The target was an H-type lectin domain-containing protein from a Pseudomonadota bacterium.

Target sequence: MTRVRASATTTALAASLVVKADRGTLYGLTGYNNRSSSQFIQIHDASSLPADAAVPTIVFQVPATSPFSLDYNEGREFQVGIVVSNSSTAATKTIGSADCWFDVQYI

Starting nanobody, numbered sequentially along the chain: QVQLVESGGGLVQVGGSLRLSCVVSGSSLSFLTMGWYRQAPGKRREMVADIITFGKAFYAGSVKGRFTISRDNAKKTSYLQMNNVKPEDTGVYYCRLISAGDYWGQGTQVTVSS

The two are predicted to dock like this:
Amino acid sequence: MTRVRASATTTALAASLVVKADRGTLYGLTGYNNRSSSQFIQIHDASSLPADAAVPTIVFQVPATSPFSLDYNEGREFQVGIVVSNSSTAATKTIGSADCWFDVQYI
Amino acid sequence: QVQLVESGGGLVQVGGSLRLSCVVSGSSLSFLTMGWYRQAPGKRREMVADIITFGKAFYAGSVKGRFTISRDNAKKTSYLQMNNVKPEDTGVYYCRLISAGDYWGQGTQVTVSS
């Protein structure tokens, strides 16, 4: 049976989303940065939101009050789990306010 | 305008080695996430490896232990060291930069021959 992609989505503005608490494959992330300044979006290979100072697997920057999207059509494997978060810093997690929307397609 | 230019592709014998380079030019960008992808003729493009600012790397299972991704942030360059190459490594290799945008290079051909 062909594996079917699932979606995990925020129901309120958030600083993070635990997409999958076990190993999985990321296919896409869309969202919105509702903050009035730019910030970073990070994806962590973890089964729950890691503590600040954790080093992300993927990081990118989003302008203020802007949508964002990241496409991994071929799939990007995560070995522990998939967690997305905002961050005020790029290299490590410094969690911000609950000011983002996240919508993630995964298996 | 941001440009990614791959180089170092070519013909390599089975079991040999090749080093690919990807230089980012254009406006000043923070190098956040860089990656290498490949596409064989008639196949879908696949992820090979990626690496973030501090050198944390991830590899596709088919290349783990044989390929090494690295980066030189001062030169705005990512490298893919390909060792013990196999015929199935033949394809066009693309670099990717994920920063404040999502950017792709034009690709460089790697051909593995016996």

All structures were computed, and each mutation's effect was inferred from those predictions rather than measured.

Trial 1 made the binder mutation Leu32Ala, which was predicted to weaken binding greatly. Leu32, in CDR1, had rested against target Phe40, Val59 and Phe60, and the variant could not be placed reliably on the target. Alanine was probably too short to cover this hydrophobic patch.

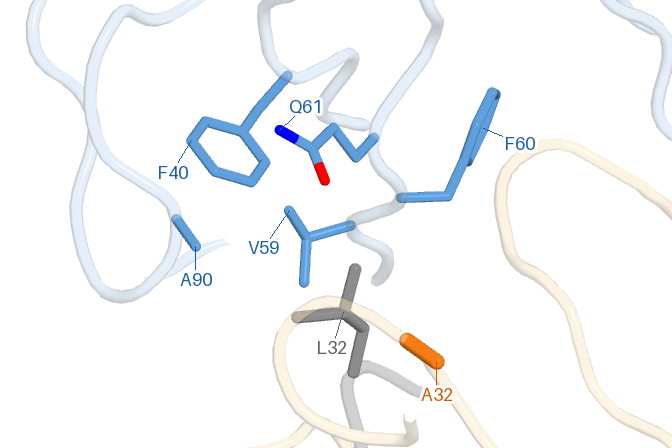
Leu32Ala near target Phe40, Val59 and Phe60, with the old side chain gray, the new one orange and the target residues blue. Throughout, dashed lines are the polar contacts of just the one model drawn; some don't hold up in repeat predictions, and the text doesn't count them.

In trial 2, Ile52Leu in CDR2 was predicted to make binding much weaker. Ile52 had packed against target Pro56 and Ile58, and with leucine no dependable binding mode emerged. These side chains share size and hydrophobicity but branch differently, which suggests that shape mattered here.

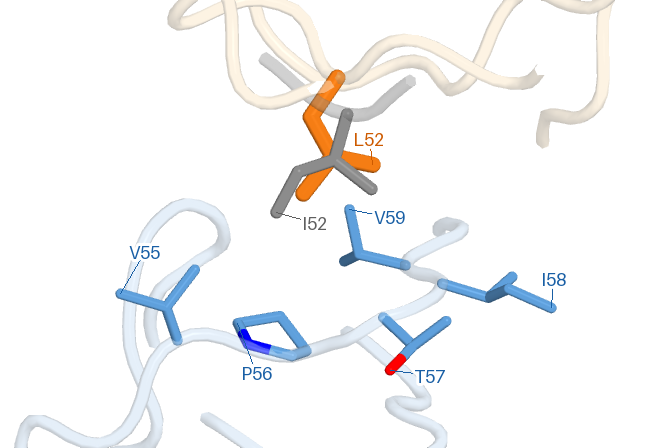
Ile52Leu beside target Pro56, Ile58 and Val59.

Trial 3 combined Phe54Thr and Lys56Arg in CDR2, and the variant was predicted to bind more tightly. Thr54 kept the contact with target Ala91, which binder Thr53 now also reached. Arg56 still lay against target Val55 and added a hydrogen bond to its backbone, a natural role for a guanidinium group. Neither mutation was tested alone, and both entered the parent sequence, the best design so far and the base for the next trial.

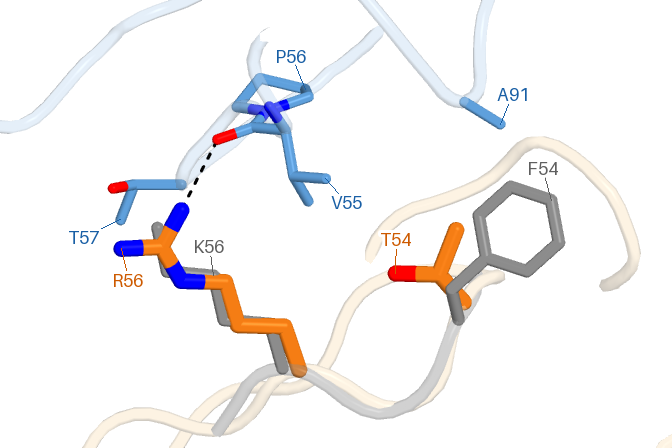
Phe54Thr and Lys56Arg with target Val55, Pro56, Thr57 and Ala91.

Thr33Ile and Ile52Tyr, paired in trial 4, were predicted to weaken binding sharply. In the parent sequence, Thr33 hydrogen-bonded to the backbone of target Val59, and Ile52 touched target Pro56 and Val59. The variant had no trustworthy docked structure. Losing the threonine hydroxyl or crowding the site with a tyrosine ring could each have been responsible.

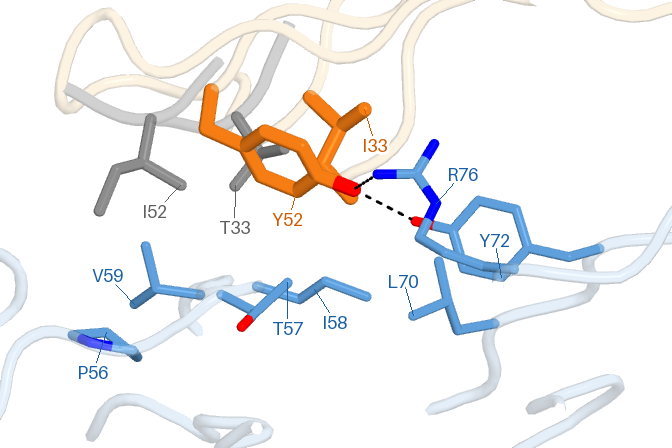
Thr33Ile and Ile52Tyr near target Pro56, Ile58 and Val59.

Trial 5 tested Phe58Tyr in CDR2, which was predicted to strengthen binding. The ring stayed against target Arg76, while its packing with target Glu77 gave way to a hydrogen bond. A hydroxyl plausibly suited this polar surface, although binder Ser99 lost a backbone hydrogen bond with target Gln61. Tyr58 was carried forward.

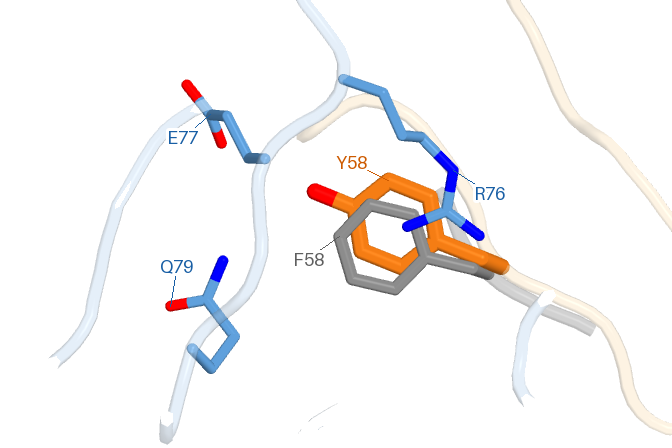
Phe58Tyr beside target Arg76, Glu77 and Gln79.

With Leu32Ser and Thr33Met in trial 6, the nanobody was predicted to bind far more weakly, and its placement became uncertain. Serine offered a small polar group where leucine had covered target Phe40, Val59 and Phe60. Methionine lacked a hydroxyl for the backbone of target Val59. Either mismatch could have contributed.

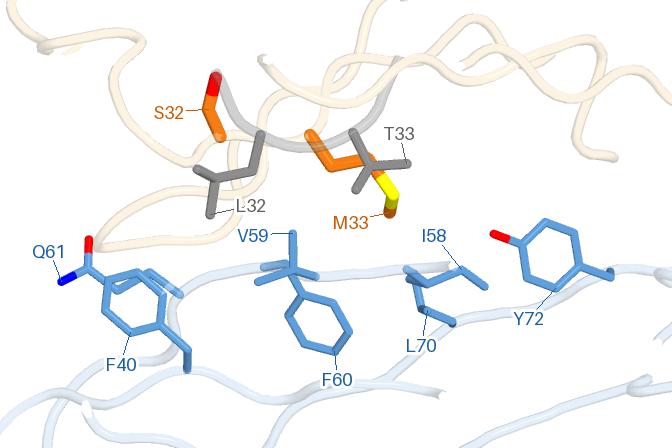
Leu32Ser and Thr33Met near target Phe40, Ile58, Val59 and Phe60.

Trial 7 introduced Ser30Gly, Arg56Gly and Arg96Ser, one in each CDR, and predicted binding weakened greatly. The original residues had hydrogen-bonded to target Gln61 and the backbones of target Val55 and Asp71, respectively. No reliable complex was obtained, perhaps because polar anchors were removed from all the loops at once.

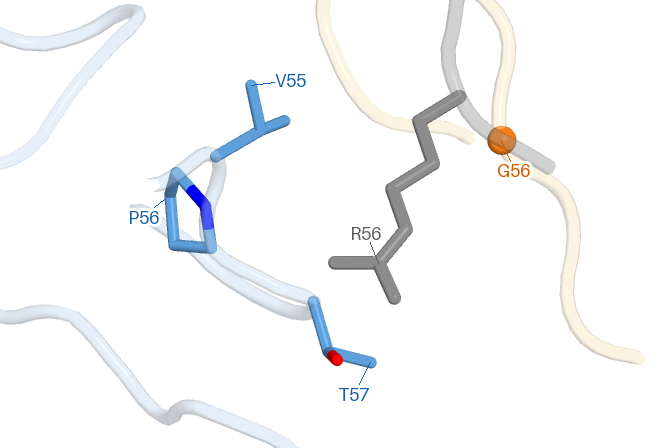
Arg56Gly beside target Val55, Pro56 and Thr57.

In trial 8, Arg96Lys in CDR3 was predicted to tighten binding. Lysine preserved the hydrogen bond to the backbone of target Asp71. Nearby, binder Ala100 gained a backbone-to-backbone hydrogen bond with target Ser69, and binder Asp102 engaged target Leu70 and the Asp71 backbone, though binder Arg56 lost its packing against target Val55. The slimmer lysine may have let CDR3 settle along the target strand. It joined the parent sequence.

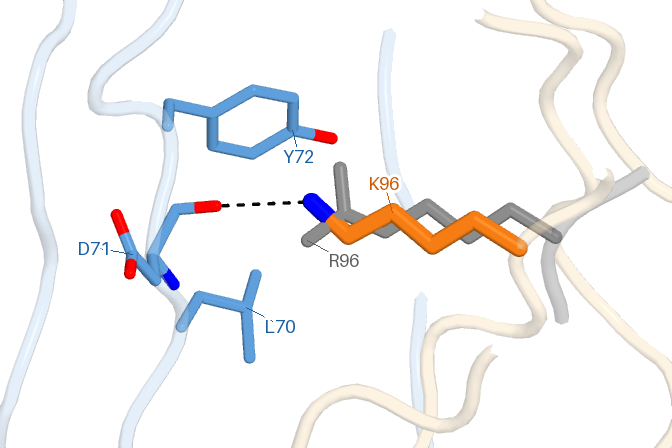
Arg96Lys with target Leu70, Asp71 and Tyr72.

The trial 9 variant, carrying Arg56Lys, Tyr58Arg and Ala100Ser, was predicted to bind much more weakly. Lys56 touched target Val55 without the hydrogen bond, whereas Ser100 kept the backbone bond to target Ser69. Arg58 bonded to target Thr57 but put a positive charge near target Arg76, where tyrosine had packed. Binder Tyr37 also lost contact with target Glu74. Charge repulsion was a likely contributor, though it was not isolated.

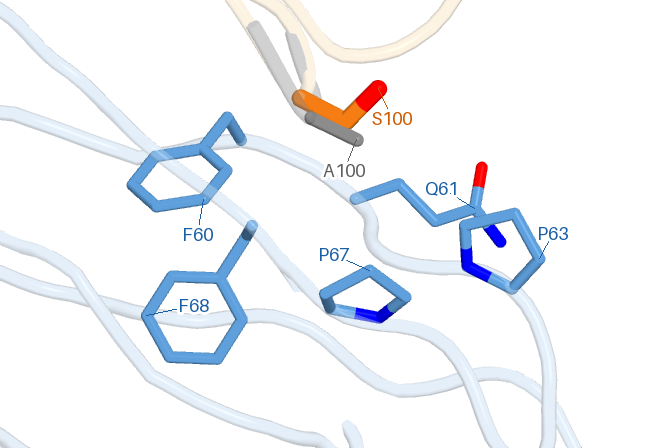
Ala100Ser near target Phe60, Gln61, Pro67 and Phe68.

Trial 10 paired Asp50Met with Tyr58Glu in CDR2, and these were predicted to weaken binding severely. Both original residues had held target Arg76, aspartate through a salt bridge and tyrosine through packing. The variant could not be docked with confidence, so a negative charge at position 58 apparently did not replace that arrangement.

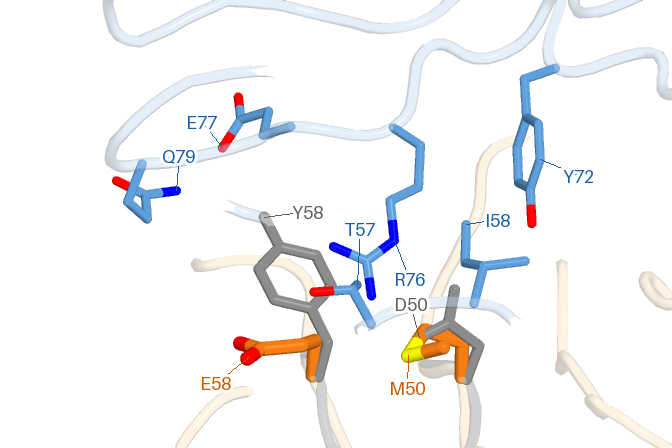
Asp50Met and Tyr58Glu, overlaid on the parent's pose, near target Arg76, Glu77 and Gln79.

Ser28Ile in CDR1 and Gly101Arg in CDR3 came together in trial 11 and were predicted to strengthen binding. Their own contacts did not explain this: before and after, position 28 had no lasting contact and position 101 only grazed target Ser69 and Leu70. Binder Leu29, however, now packed against target Gln61, Val62 and Pro63, suggesting an indirect effect on loop shape. Both mutations were kept.

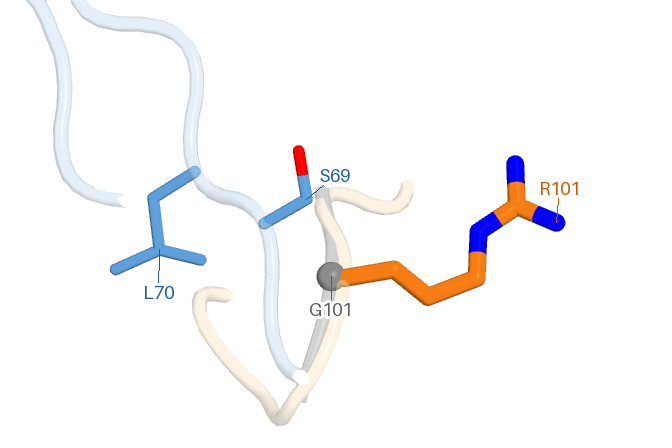
Gly101Arg beside target Ser69 and Leu70.

Trial 12 made Phe31Ile, Thr53Phe and Asp102Ser, giving a nanobody predicted to bind more tightly. Position 31 made no steady contact in either form. Thr53 by then had none either, but Phe53 reached target Val59, Ala90 and Ala91, a nonpolar surface suited to an aromatic ring. Ser102 gave up aspartate's packing with target Leu70 and its bond to the Asp71 backbone.

Elsewhere, binder Tyr58 gained a hydrogen bond to target Gln79 and binder Trp104 met target Glu74, while binder Leu29 and Leu32 lost touch with target Val62 and Ala90, respectively. The new hydrophobic packing may have outweighed the losses, but no single mutation could be credited. All three passed into the parent sequence.

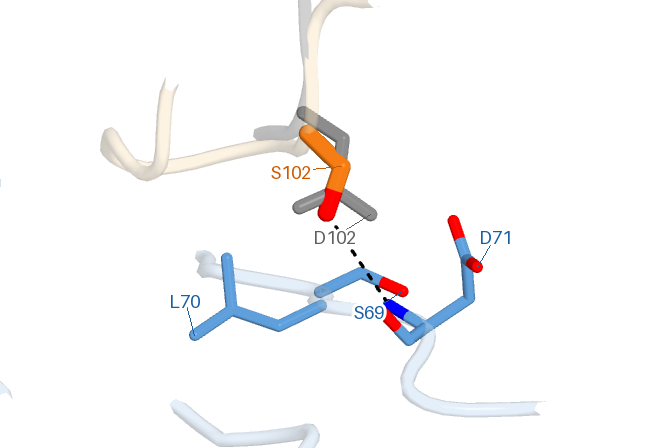
Asp102Ser with target Ser69, Leu70 and Asp71.

In trial 13, Tyr58Pro, Lys96Val and Ser99Gln were predicted to weaken binding greatly. Proline only brushed target Thr57 and Arg76, forfeiting tyrosine's packing and its hydrogen bonds to target Glu77 and Gln79. Valine, short and nonpolar, lost the bond to the backbone of target Asp71, while position 99 remained marginal. Contacts also shifted elsewhere, but the losses at 58 and 96 offered the simplest explanation.

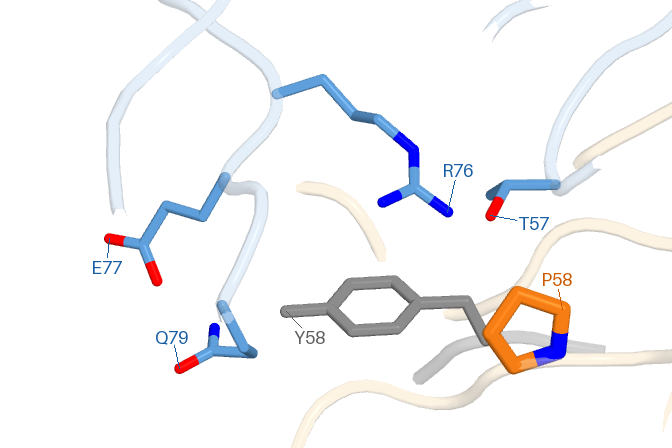
Tyr58Pro near target Thr57, Arg76, Glu77 and Gln79.

Trial 14 brought Thr33Asn, Tyr58His and Ser102Asp, and the variant was predicted to bind more weakly. Asn33, although polar, did not keep the bond to the backbone of target Val59. His58 stayed against target Arg76 without bonding to Glu77 or Gln79. Asp102 recovered its contacts with target Leu70 and Asp71, which seemingly did not compensate.

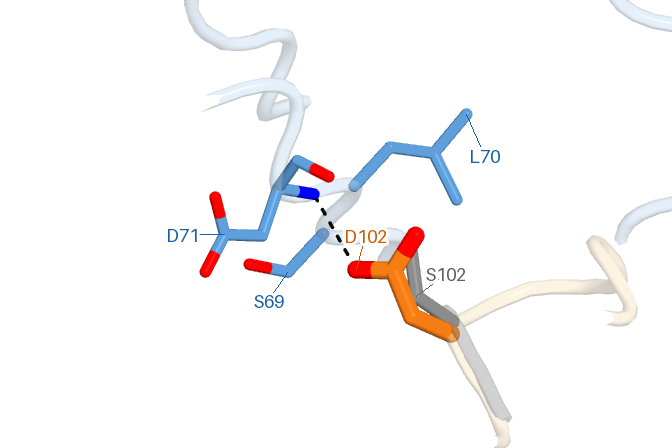
Ser102Asp beside target Ser69, Leu70 and Asp71.

For Arg56Tyr, Arg101Trp and Ser102Asn in trial 15, the prediction was much weaker binding. Tyr56 traded the backbone bond at target Val55 for packing against target Thr57. At previously marginal positions, Trp101 met target Pro67 and Asn102 bonded to the backbone of target Asp71. Binder framework residue Arg45 lost its salt bridge with target Glu74. The lost polar interactions may have mattered more than the added contacts.

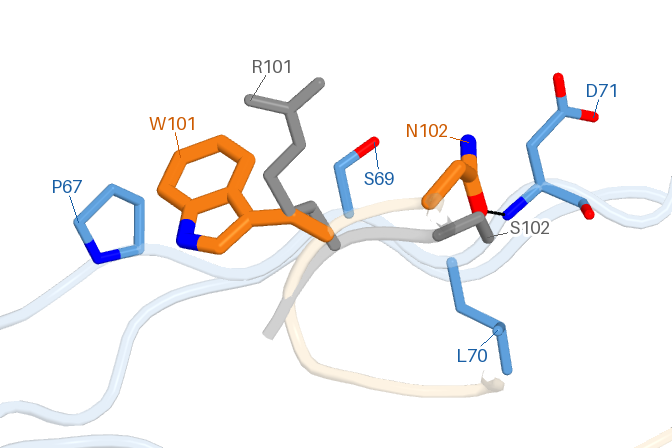
Arg101Trp and Ser102Asn with target Pro67, Ser69, Leu70 and Asp71.

Trial 16 combined Leu32Thr and Asp50Ser, which were predicted to weaken binding sharply and left no credible bound arrangement. Threonine was smaller and more polar than the leucine that had covered target Phe40, Val59 and Phe60, and neutral serine could not form a salt bridge with target Arg76. Either loss might have sufficed.

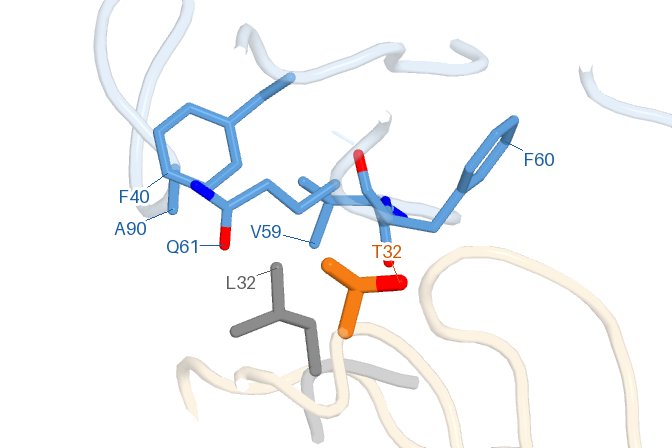
Leu32Thr, overlaid on the parent's pose, near target Phe40, Val59 and Phe60.

Tyr58Val, alone in trial 17, was predicted to weaken binding. Valine scarcely reached target Arg76 and could not replace the hydrogen bonds to target Glu77 and Gln79. Among other shifts, the salt bridge from binder Arg45 to target Glu74 disappeared. This single mutation supported the inference that tyrosine's reach and hydroxyl were useful.

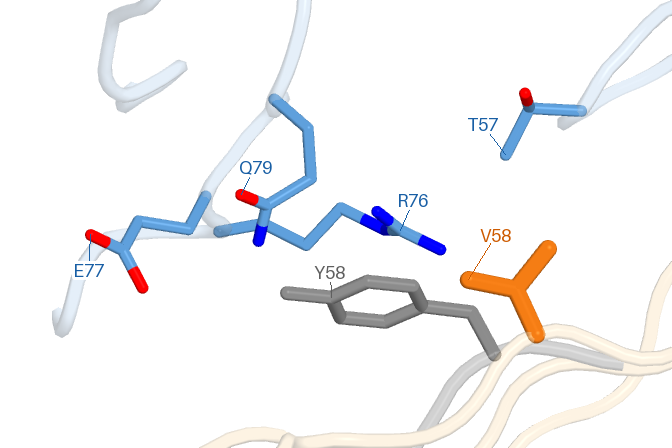
Tyr58Val beside target Thr57, Arg76, Glu77 and Gln79.

In trial 18, the Ala100Pro variant was predicted to bind far more weakly. The modelled proline retained a backbone hydrogen bond with target Ser69 and added packing against target Phe60 and Val62, so local contacts did not explain the result. Its rigid ring may have shifted the binder, since Ser30 lost packing with target Gln61, as did binder Tyr37 and Arg45 with target Glu74.

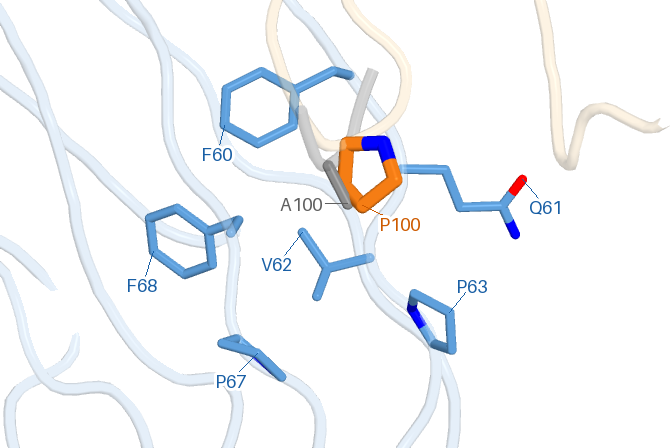
Ala100Pro near target Phe60, Val62, Pro67 and Phe68.

The best design overall came from trial 12 and was predicted to bind far more tightly than the starting nanobody. It carried Ser28Ile, Phe31Ile, Thr53Phe, Phe54Thr, Lys56Arg, Phe58Tyr, Arg96Lys, Gly101Arg and Asp102Ser.

Final sequence: QVQLVESGGGLVQVGGSLRLSCVVSGSILSILTMGWYRQAPGKRREMVADIIFTGRAYYAGSVKGRFTISRDNAKKTSYLQMNNVKPEDTGVYYCKLISARSYWGQGTQVTVSS

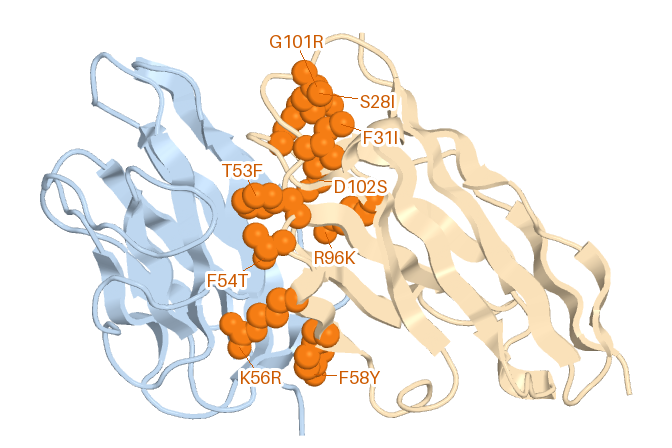
The whole final complex, with the target pale blue, the binder pale orange and side chains that differ from the start as orange spheres.

The predictions favored a closely fitted hydrophobic center: binder Leu32 on target Phe40, Val59 and Phe60, and binder Ile52 on target Ile58 and Val59. Binder Phe53 extended this packing toward target Ala90 and Ala91, and binder Ile98, never varied, covered target Phe60, Leu70 and Tyr72.

Around that center, they favored Tyr58 against target Arg76, Glu77 and Gln79, and Lys96 at the backbone of target Asp71, each supported by a single mutation. Combined mutations pointed less directly to an acidic Asp50 facing target Arg76, and to the hydrogen bond donors Ser30, Thr33 and Arg56 for target Gln61 and the Val59 and Val55 backbones. Binder Ala100 paired with the target strand at Ser69, while framework Tyr37, Arg45 and Trp104 met target Glu74.

The predictions disfavored small or polar residues at binder position 32, altered branching at 52, valine at 58 and proline at 100, along with combinations that replaced Thr33 or Asp50 or put a charge at 58. New contacts did not reliably improve predicted binding when established ones were lost.